# Side-chain replacements in a minibinder against a DUF4274 protein

The target was a DUF4274 domain-containing protein from Flavobacteriales.

Target sequence: MEESQIIELANKKIIDFAESQNPKVWHQMTMDWNWDSEYNFLDWLINNPKTDRATILMIYWKSSPSHGFKNKILLEERYTNNFYNNQNIYFNPKDDEGDDWTEYNKDGAFEIPKIMFTLLEGEHIEYPNGYIEGIPEKLFYEIEELYE

Starting minibinder, 93 residues: GRVEEVGGYRKKTLIVNVNGKHAALVEVWENEDEVTMIVRVVPKKQAEFKKIQKLVGLFTIPLSDEEMAAYRRNPFREIRRIAELSVAEVEAR

The two are predicted to dock like this:
Amino acid sequence: MEESQIIELANKKIIDFAESQNPKVWHQMTMDWNWDSEYNFLDWLINNPKTDRATILMIYWKSSPSHGFKNKILLEERYTNNFYNNQNIYFNPKDDEGDDWTEYNKDGAFEIPKIMFTLLEGEHIEYPNGYIEGIPEKLFYEIEELYE
Amino acid sequence: GRVEEVGGYRKKTLIVNVNGKHAALVEVWENEDEVTMIVRVVPKKQAEFKKIQKLVGLFTIPLSDEEMAAYRRNPFREIRRIAELSVAEVEAR
Repeated sequence: MEESQIIELANKKIIDFAESQNPKVWHQMTMDWNWDSEYNFLDWLINNPKTDRATILMIYWKSSPSHGFKNKILLEERYTNNFYNNQNIYFNPKDDEGDDWTEYNKDGAFEIPKIMFTLLEGEHIEYPNGYIEGIPEKLFYEIEELYE
Repeated sequence: GRVEEVGGYRKKTLIVNVNGKHAALVEVWENEDEVTMIVRVVPKKQAEFKKIQKLVGLFTIPLSDEEMAAYRRNPFREIRRIAELSVAEVEAR
């Protein structure tokens, strides 16, 4: 199977799983996600109005916004203009389990809107167990086998 | 991951998130005869920024014949196995 066909199949499997879950699970998948991944899960979240605003804010800061990334402007616009309908999850870009993502974004050339610095109150979500790089362990091994 | 040709080798560079604390930045240098993995263990947050300021461990691992056979059968699985062993070594210190 060609690598592009494997990636397409893997994307379908990951998105099918995500569609069977809820925004809290999506947030957990994002907490553990591999940012070098070629899978489209983060893009799917950015394009989904049900994604919690905390998950979107986490994607934003972990994408190195001061250095620029593909969906930066789109994400900022959607986050500002109420595209995302859920705001139930806690996220503080200045203290994410001891990490200050804003500190790592002081040396880039791209501006960051003021609204992106404001923490979001809500439920504190625990780091997930039983996931590998944001993918449920069983599903991860199924995908891994496609690369044989 | 990124792939390029260097001096008769195919070089692959990718990131493996091993757990919530550490990631492994893996360079795979391969040709028909040999495979060597260079593994840089870093704090997970540095891998997420793709900006490495401090290594926690560095391993140069030429694959045995058995490991190379496993690698060619499923490169993704063998890379992850080596990354996990490297992180385990760092965490055991």

The site on the target combined a loop around Asn34, an aromatic patch at Trp101 and Tyr104, and an acidic stretch including Glu133, Glu144 and Glu148. All structures and binding outcomes here were predicted by a model, not measured. Each design was made from, and compared with, the best one so far, called the baseline.

## Phe49 to Gly

Binder Phe49, in a loop, lay against target Ser64, Trp101 and Tyr104. Set against the baseline, the Gly replacement was predicted to bind more weakly and was dropped. The binder could no longer be placed reliably, perhaps because glycine removed the aromatic packing and loosened the loop.

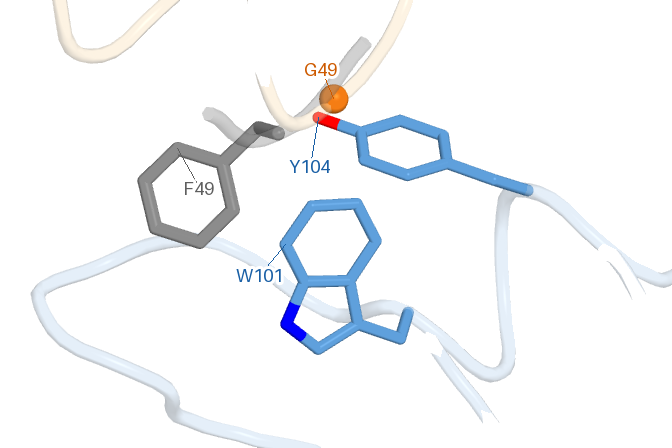
Phe49 to Gly, with the old binder overlaid on the new pose, the old side chain in gray, the new residue in orange, and target Trp101 and Tyr104 in blue. These views use one predicted model apiece and draw its polar contacts as dashes; a bond that most other predictions lack is treated as absent in the text.

## Asn17 to Leu

Asn17, on the binder's second strand, hydrogen-bonded to the backbone of target Trp33 and touched Asn34 and Glu133. The binder bearing Leu was predicted to stick far better and became the baseline. Leu17 gave up the Trp33 bond but kept the packing and a backbone hydrogen bond to Glu133. A nonpolar side chain probably cost less to bury here than an amide.

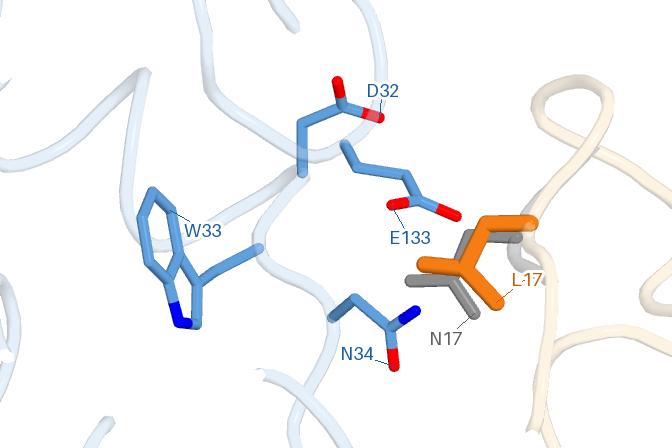
Asn17 to Leu, beside target Trp33, Asn34 and Glu133.

## Arg80 to Lys

Arg80, on the binder's second helix, formed a salt bridge with target Glu133 and rested on Phe140. In the modelled complex, the Lys variant bound far less favorably than the baseline, so Arg stayed. No dependable binding geometry emerged. Charge alone was apparently insufficient, and arginine's flat guanidinium group may have suited the neighboring carboxylate and ring better.

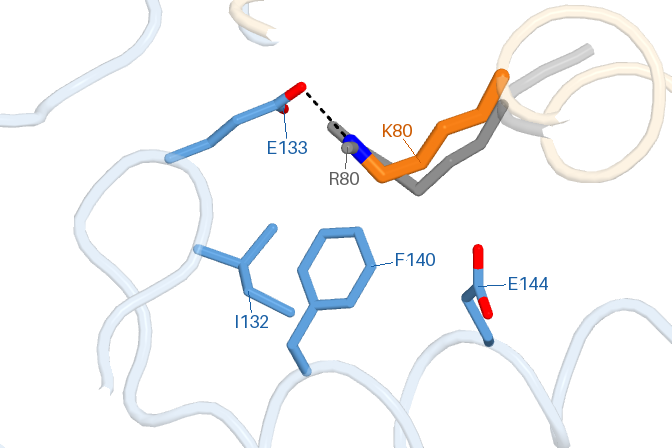
Arg80 to Lys, with target Glu133 and Phe140.

## Gly20 to Arg

Gly20, in a binder loop, had no lasting contact with the target. Following its replacement with Arg, the target was expected to be bound better, and this design became the baseline. Arg20 formed a salt bridge with target Glu97 and leaned on Tyr127, so its reach probably extended the interface.

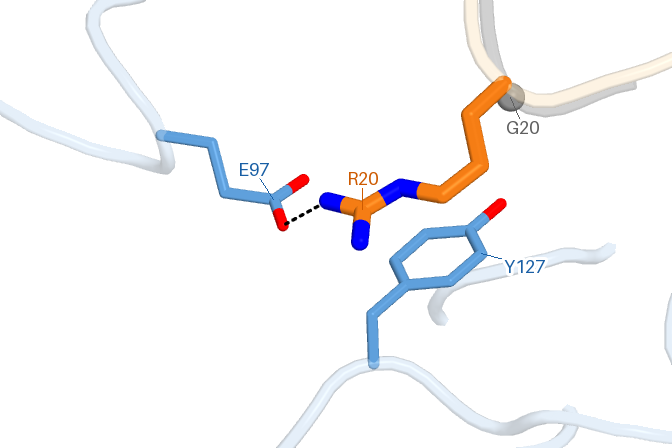
Gly20 to Arg, with target Glu97 and Tyr127.

## Arg20 to Ile

Ile next replaced binder Arg20, the partner of target Glu97 and Tyr127. Predicted binding versus the baseline was weaker, and Arg was retained. Ile20 found no stable partner, presumably being too short for the tyrosine and lacking a charge for the glutamate.

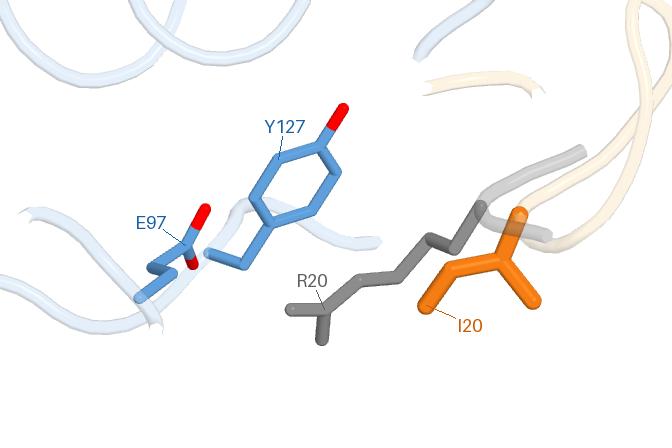
Arg20 to Ile, with target Glu97 and Tyr127.

## Glu48 to Gln

In the baseline, binder loop residue Glu48 only grazed target Trp33, Lys62 and Trp101. The binder carrying Gln was predicted to stick better and became the baseline. Gln48 settled against target Trp35, Lys62 and Trp101, although binder Lys51 lost its salt bridge to Asp107. A neutral amide was probably easier to tuck among the tryptophans of an acidic target.

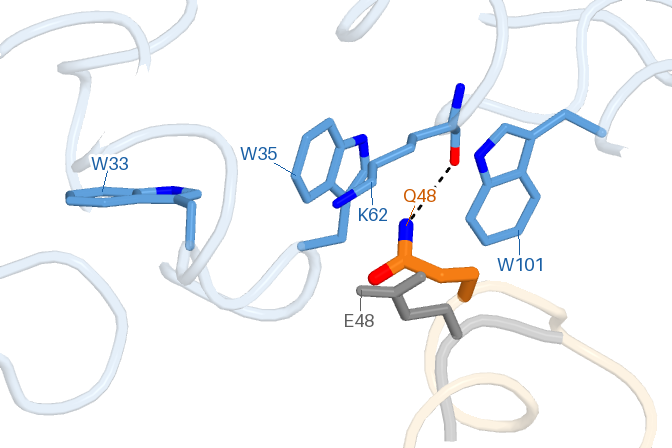
Glu48 to Gln, among target Trp33, Trp35, Lys62 and Trp101.

## Arg77 to Leu

Arg77, on the binder's second helix, made salt bridges with target Glu144 and Glu148. In simulations, the Leu variant bound far less favorably than the baseline and was set aside. Leu77 touched target Tyr141 and Glu144, but that packing apparently could not make up for losing a positive charge beside the glutamates.

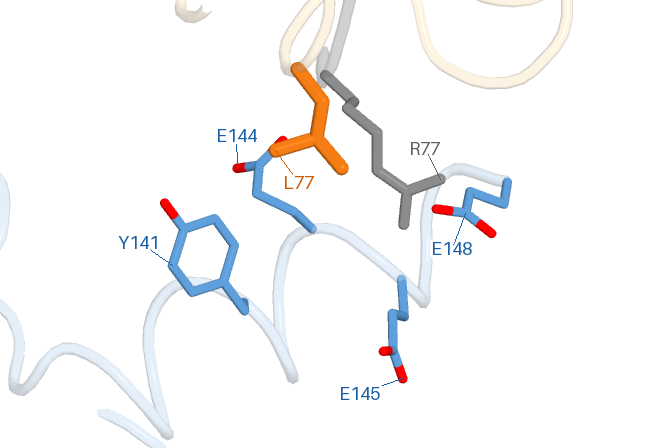
Arg77 to Leu, with target Tyr141, Glu144 and Glu148.

## Phe76 to Glu

Phe76, on the same binder helix, sat against target Phe140, Glu144 and Tyr147. With Glu in its place, the target was expected to be bound less well, and the baseline stood. Of those partners, Glu76 kept only Tyr147. Lost aromatic packing and a negative charge facing an acidic helix were both plausible causes.

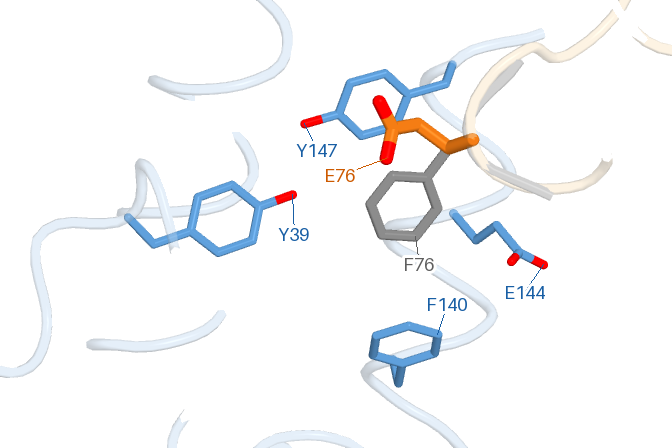
Phe76 to Glu, with target Phe140, Glu144 and Tyr147.

## Arg73 to Met, Arg77 to Glu and Arg80 to Val

Arg73, on the binder's first helix, brushed target Tyr147 and Glu148, while Arg77 and Arg80 paired with target glutamates. Against the baseline, the combined Met, Glu and Val replacements gave far weaker predicted binding and were discarded. The pose was too uncertain to assign contacts. Stripping positive charge from this face was a likely cause, though no single replacement could be blamed.

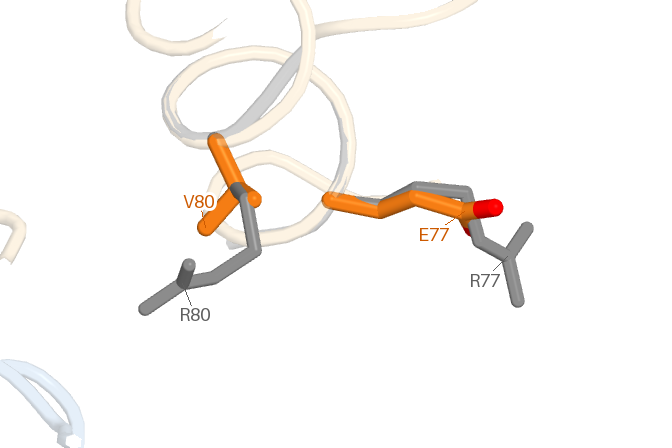
Arg77 to Glu and Arg80 to Val, with the old binder overlaid on the new pose and no target residue near enough to draw.

## Leu17 to Tyr

Binder strand residue Leu17 contacted target Asn34 and Glu133. The binder bearing Tyr was predicted to stick far worse than the baseline, so Leu remained. Tyr17 kept the same contacts, which therefore did not explain the result. Its larger, more polar ring may have fitted the space poorly.

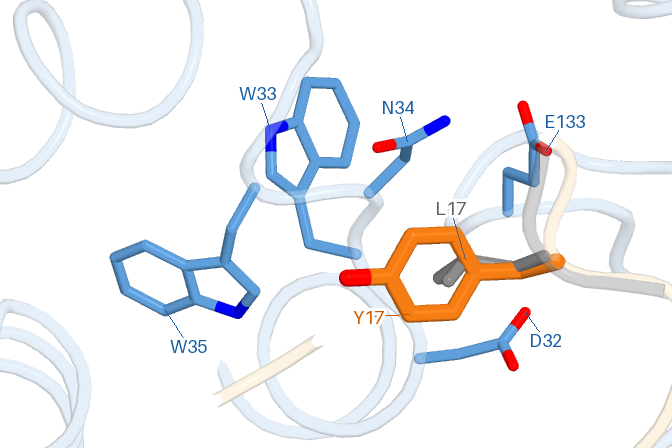
Leu17 to Tyr, beside target Trp33, Asn34, Trp35 and Glu133.

## Asn74 to His

Asn74, in the loop between the binder's helices, hydrogen-bonded to the backbone of target Glu144 and touched Tyr147 and Glu148. In the computed complex, the His variant bound far less favorably than the baseline and was not kept. His74 bonded to Glu148 instead, while binder Phe76 and Arg77 lost some packing. The compact asparagine may have helped seat the adjoining helix.

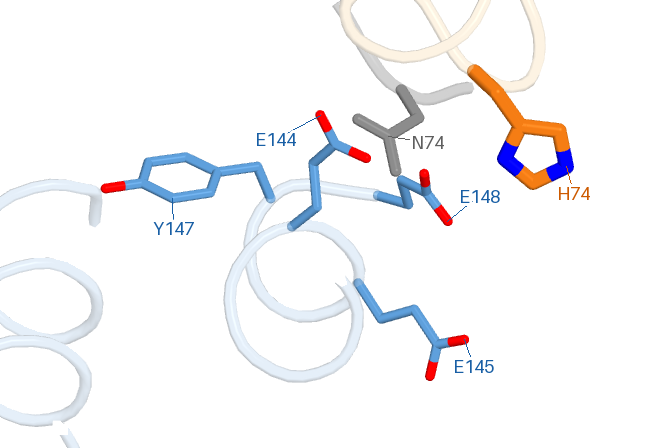
Asn74 to His, with target Glu144, Tyr147 and Glu148.

## Glu5 to Ile, Leu14 to Gln and Phe49 to His

On the binder's strands, Glu5 made no consistent contact and Leu14 skimmed target Asp36, while loop residue Phe49 lay on Trp101 and Tyr104. After the three replacements, the target was expected to be bound less well, leaving the baseline unchanged. Ile5, Gln14 and His49 matched their predecessors' contacts, but binder Gln48 lost its packing with Lys62 and Trp101. The more polar ring at 49 may have contributed, although its effect was not isolated.

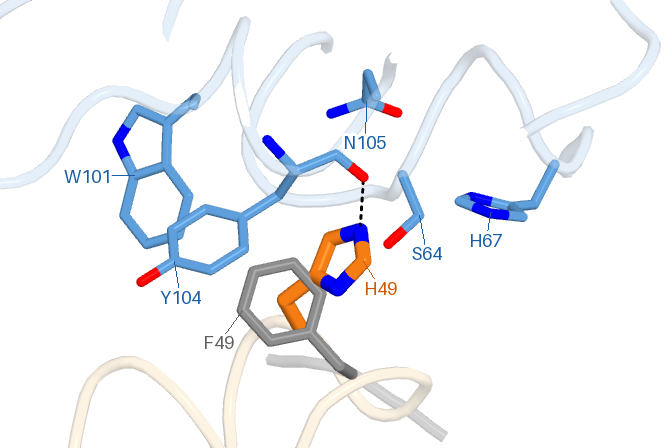
Phe49 to His, with target Ser64, Trp101 and Tyr104.

## Arg2 to Thr, Lys12 to Arg and Ile52 to Tyr

Binder strand residues Arg2 and Lys12 and loop residue Ile52 all lacked persistent target contacts. Predicted binding with Thr, Arg and Tyr was stronger than the baseline's, and all three were carried forward. Only Tyr52 engaged the target, lying against Tyr104 and Asp107 and hydrogen-bonding to the latter. Nearby, binder Gln46 and Phe49 gained packing, while Gln48 lost some and Lys44 lost a salt bridge. Tyr52 offered a plausible explanation but was never tested alone.

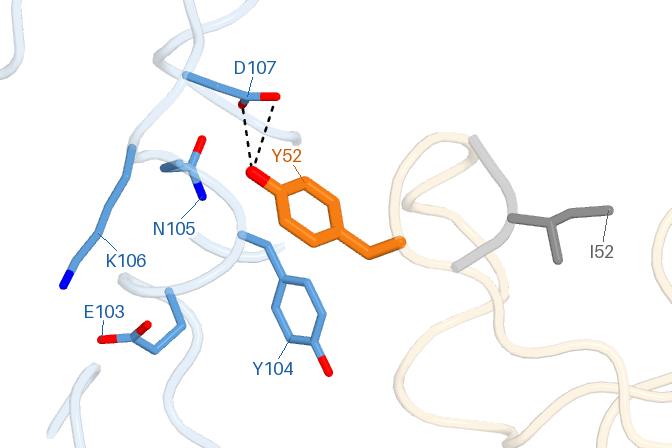
Ile52 to Tyr, near target Tyr104 and Asp107, with the old binder overlaid on the new pose.

## Phe49 to Arg

Binder Phe49 now nestled among target Lys62, Ser64, Trp101 and Tyr104. The binder with Arg there was predicted to stick less well than the baseline, so Phe stayed. Arg49 touched only Tyr104, adding a hydrogen bond to it, and binder Gln46 and Tyr52 lost their packing on that ring. The patch seemed to prefer a broad nonpolar surface.

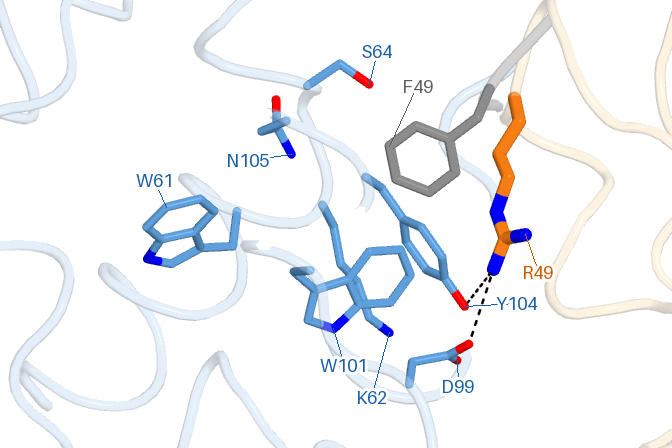
Phe49 to Arg, with target Lys62, Ser64, Trp101 and Tyr104.

## Arg77 to Lys

Binder helix residue Arg77 still bridged target Glu144 and Glu148. Following replacement with Lys, the target was expected to be bound about as well as by the baseline, which was retained. Lys77 lay against Glu144 without either salt bridge. Taken with the Leu result, this suggested that positive charge mattered more here than exact pairing.

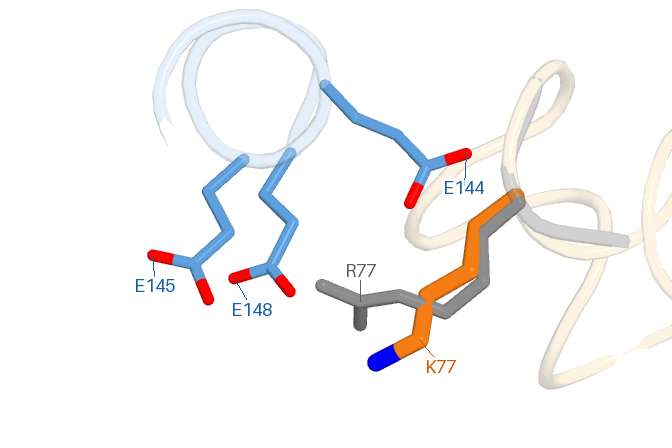
Arg77 to Lys, with target Glu144, Glu145 and Glu148.

## The best design and what the predictions favored

The best design combined Arg2 to Thr, Lys12 to Arg, Asn17 to Leu, Gly20 to Arg, Glu48 to Gln and Ile52 to Tyr. It was predicted to bind far better than the start, with a confidently modelled interface.

Final sequence: GTVEEVGGYRKRTLIVLVNRKHAALVEVWENEDEVTMIVRVVPKKQAQFKKYQKLVGLFTIPLSDEEMAAYRRNPFREIRRIAELSVAEVEAR

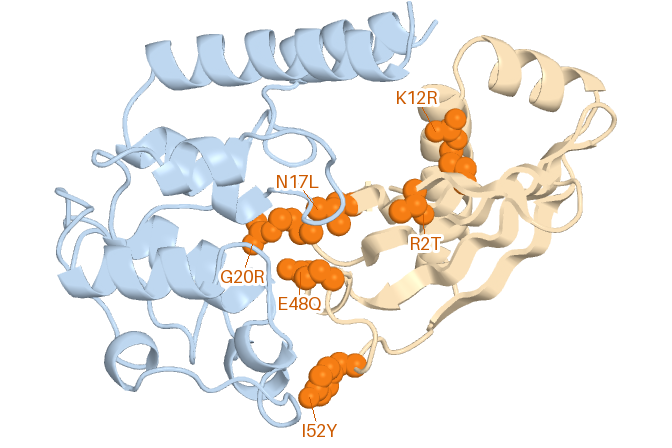
The whole final complex, with the target in pale blue, the binder in pale orange and side chains that differ from the start as orange spheres.

Facing the target's acidic stretch, the predictions favored Arg at binder position 80, either Arg or Lys at 77, a compact hydrogen-bonding Asn at 74 and an aromatic Phe at 76. Beside target Asn34 they favored a medium-sized nonpolar Leu at 17, with a long, positive Arg at 20 reaching Glu97. At the aromatic patch they favored Phe at 49, neutral Gln at 48 and, less certainly, Tyr at 52.

The largest predicted losses from single replacements came with Lys at 80, Leu at 77, His at 74 and Tyr at 17. The predictions also argued against glutamate at 48 or 76, Gly or Ile at 20, and giving up the phenyl ring at 49.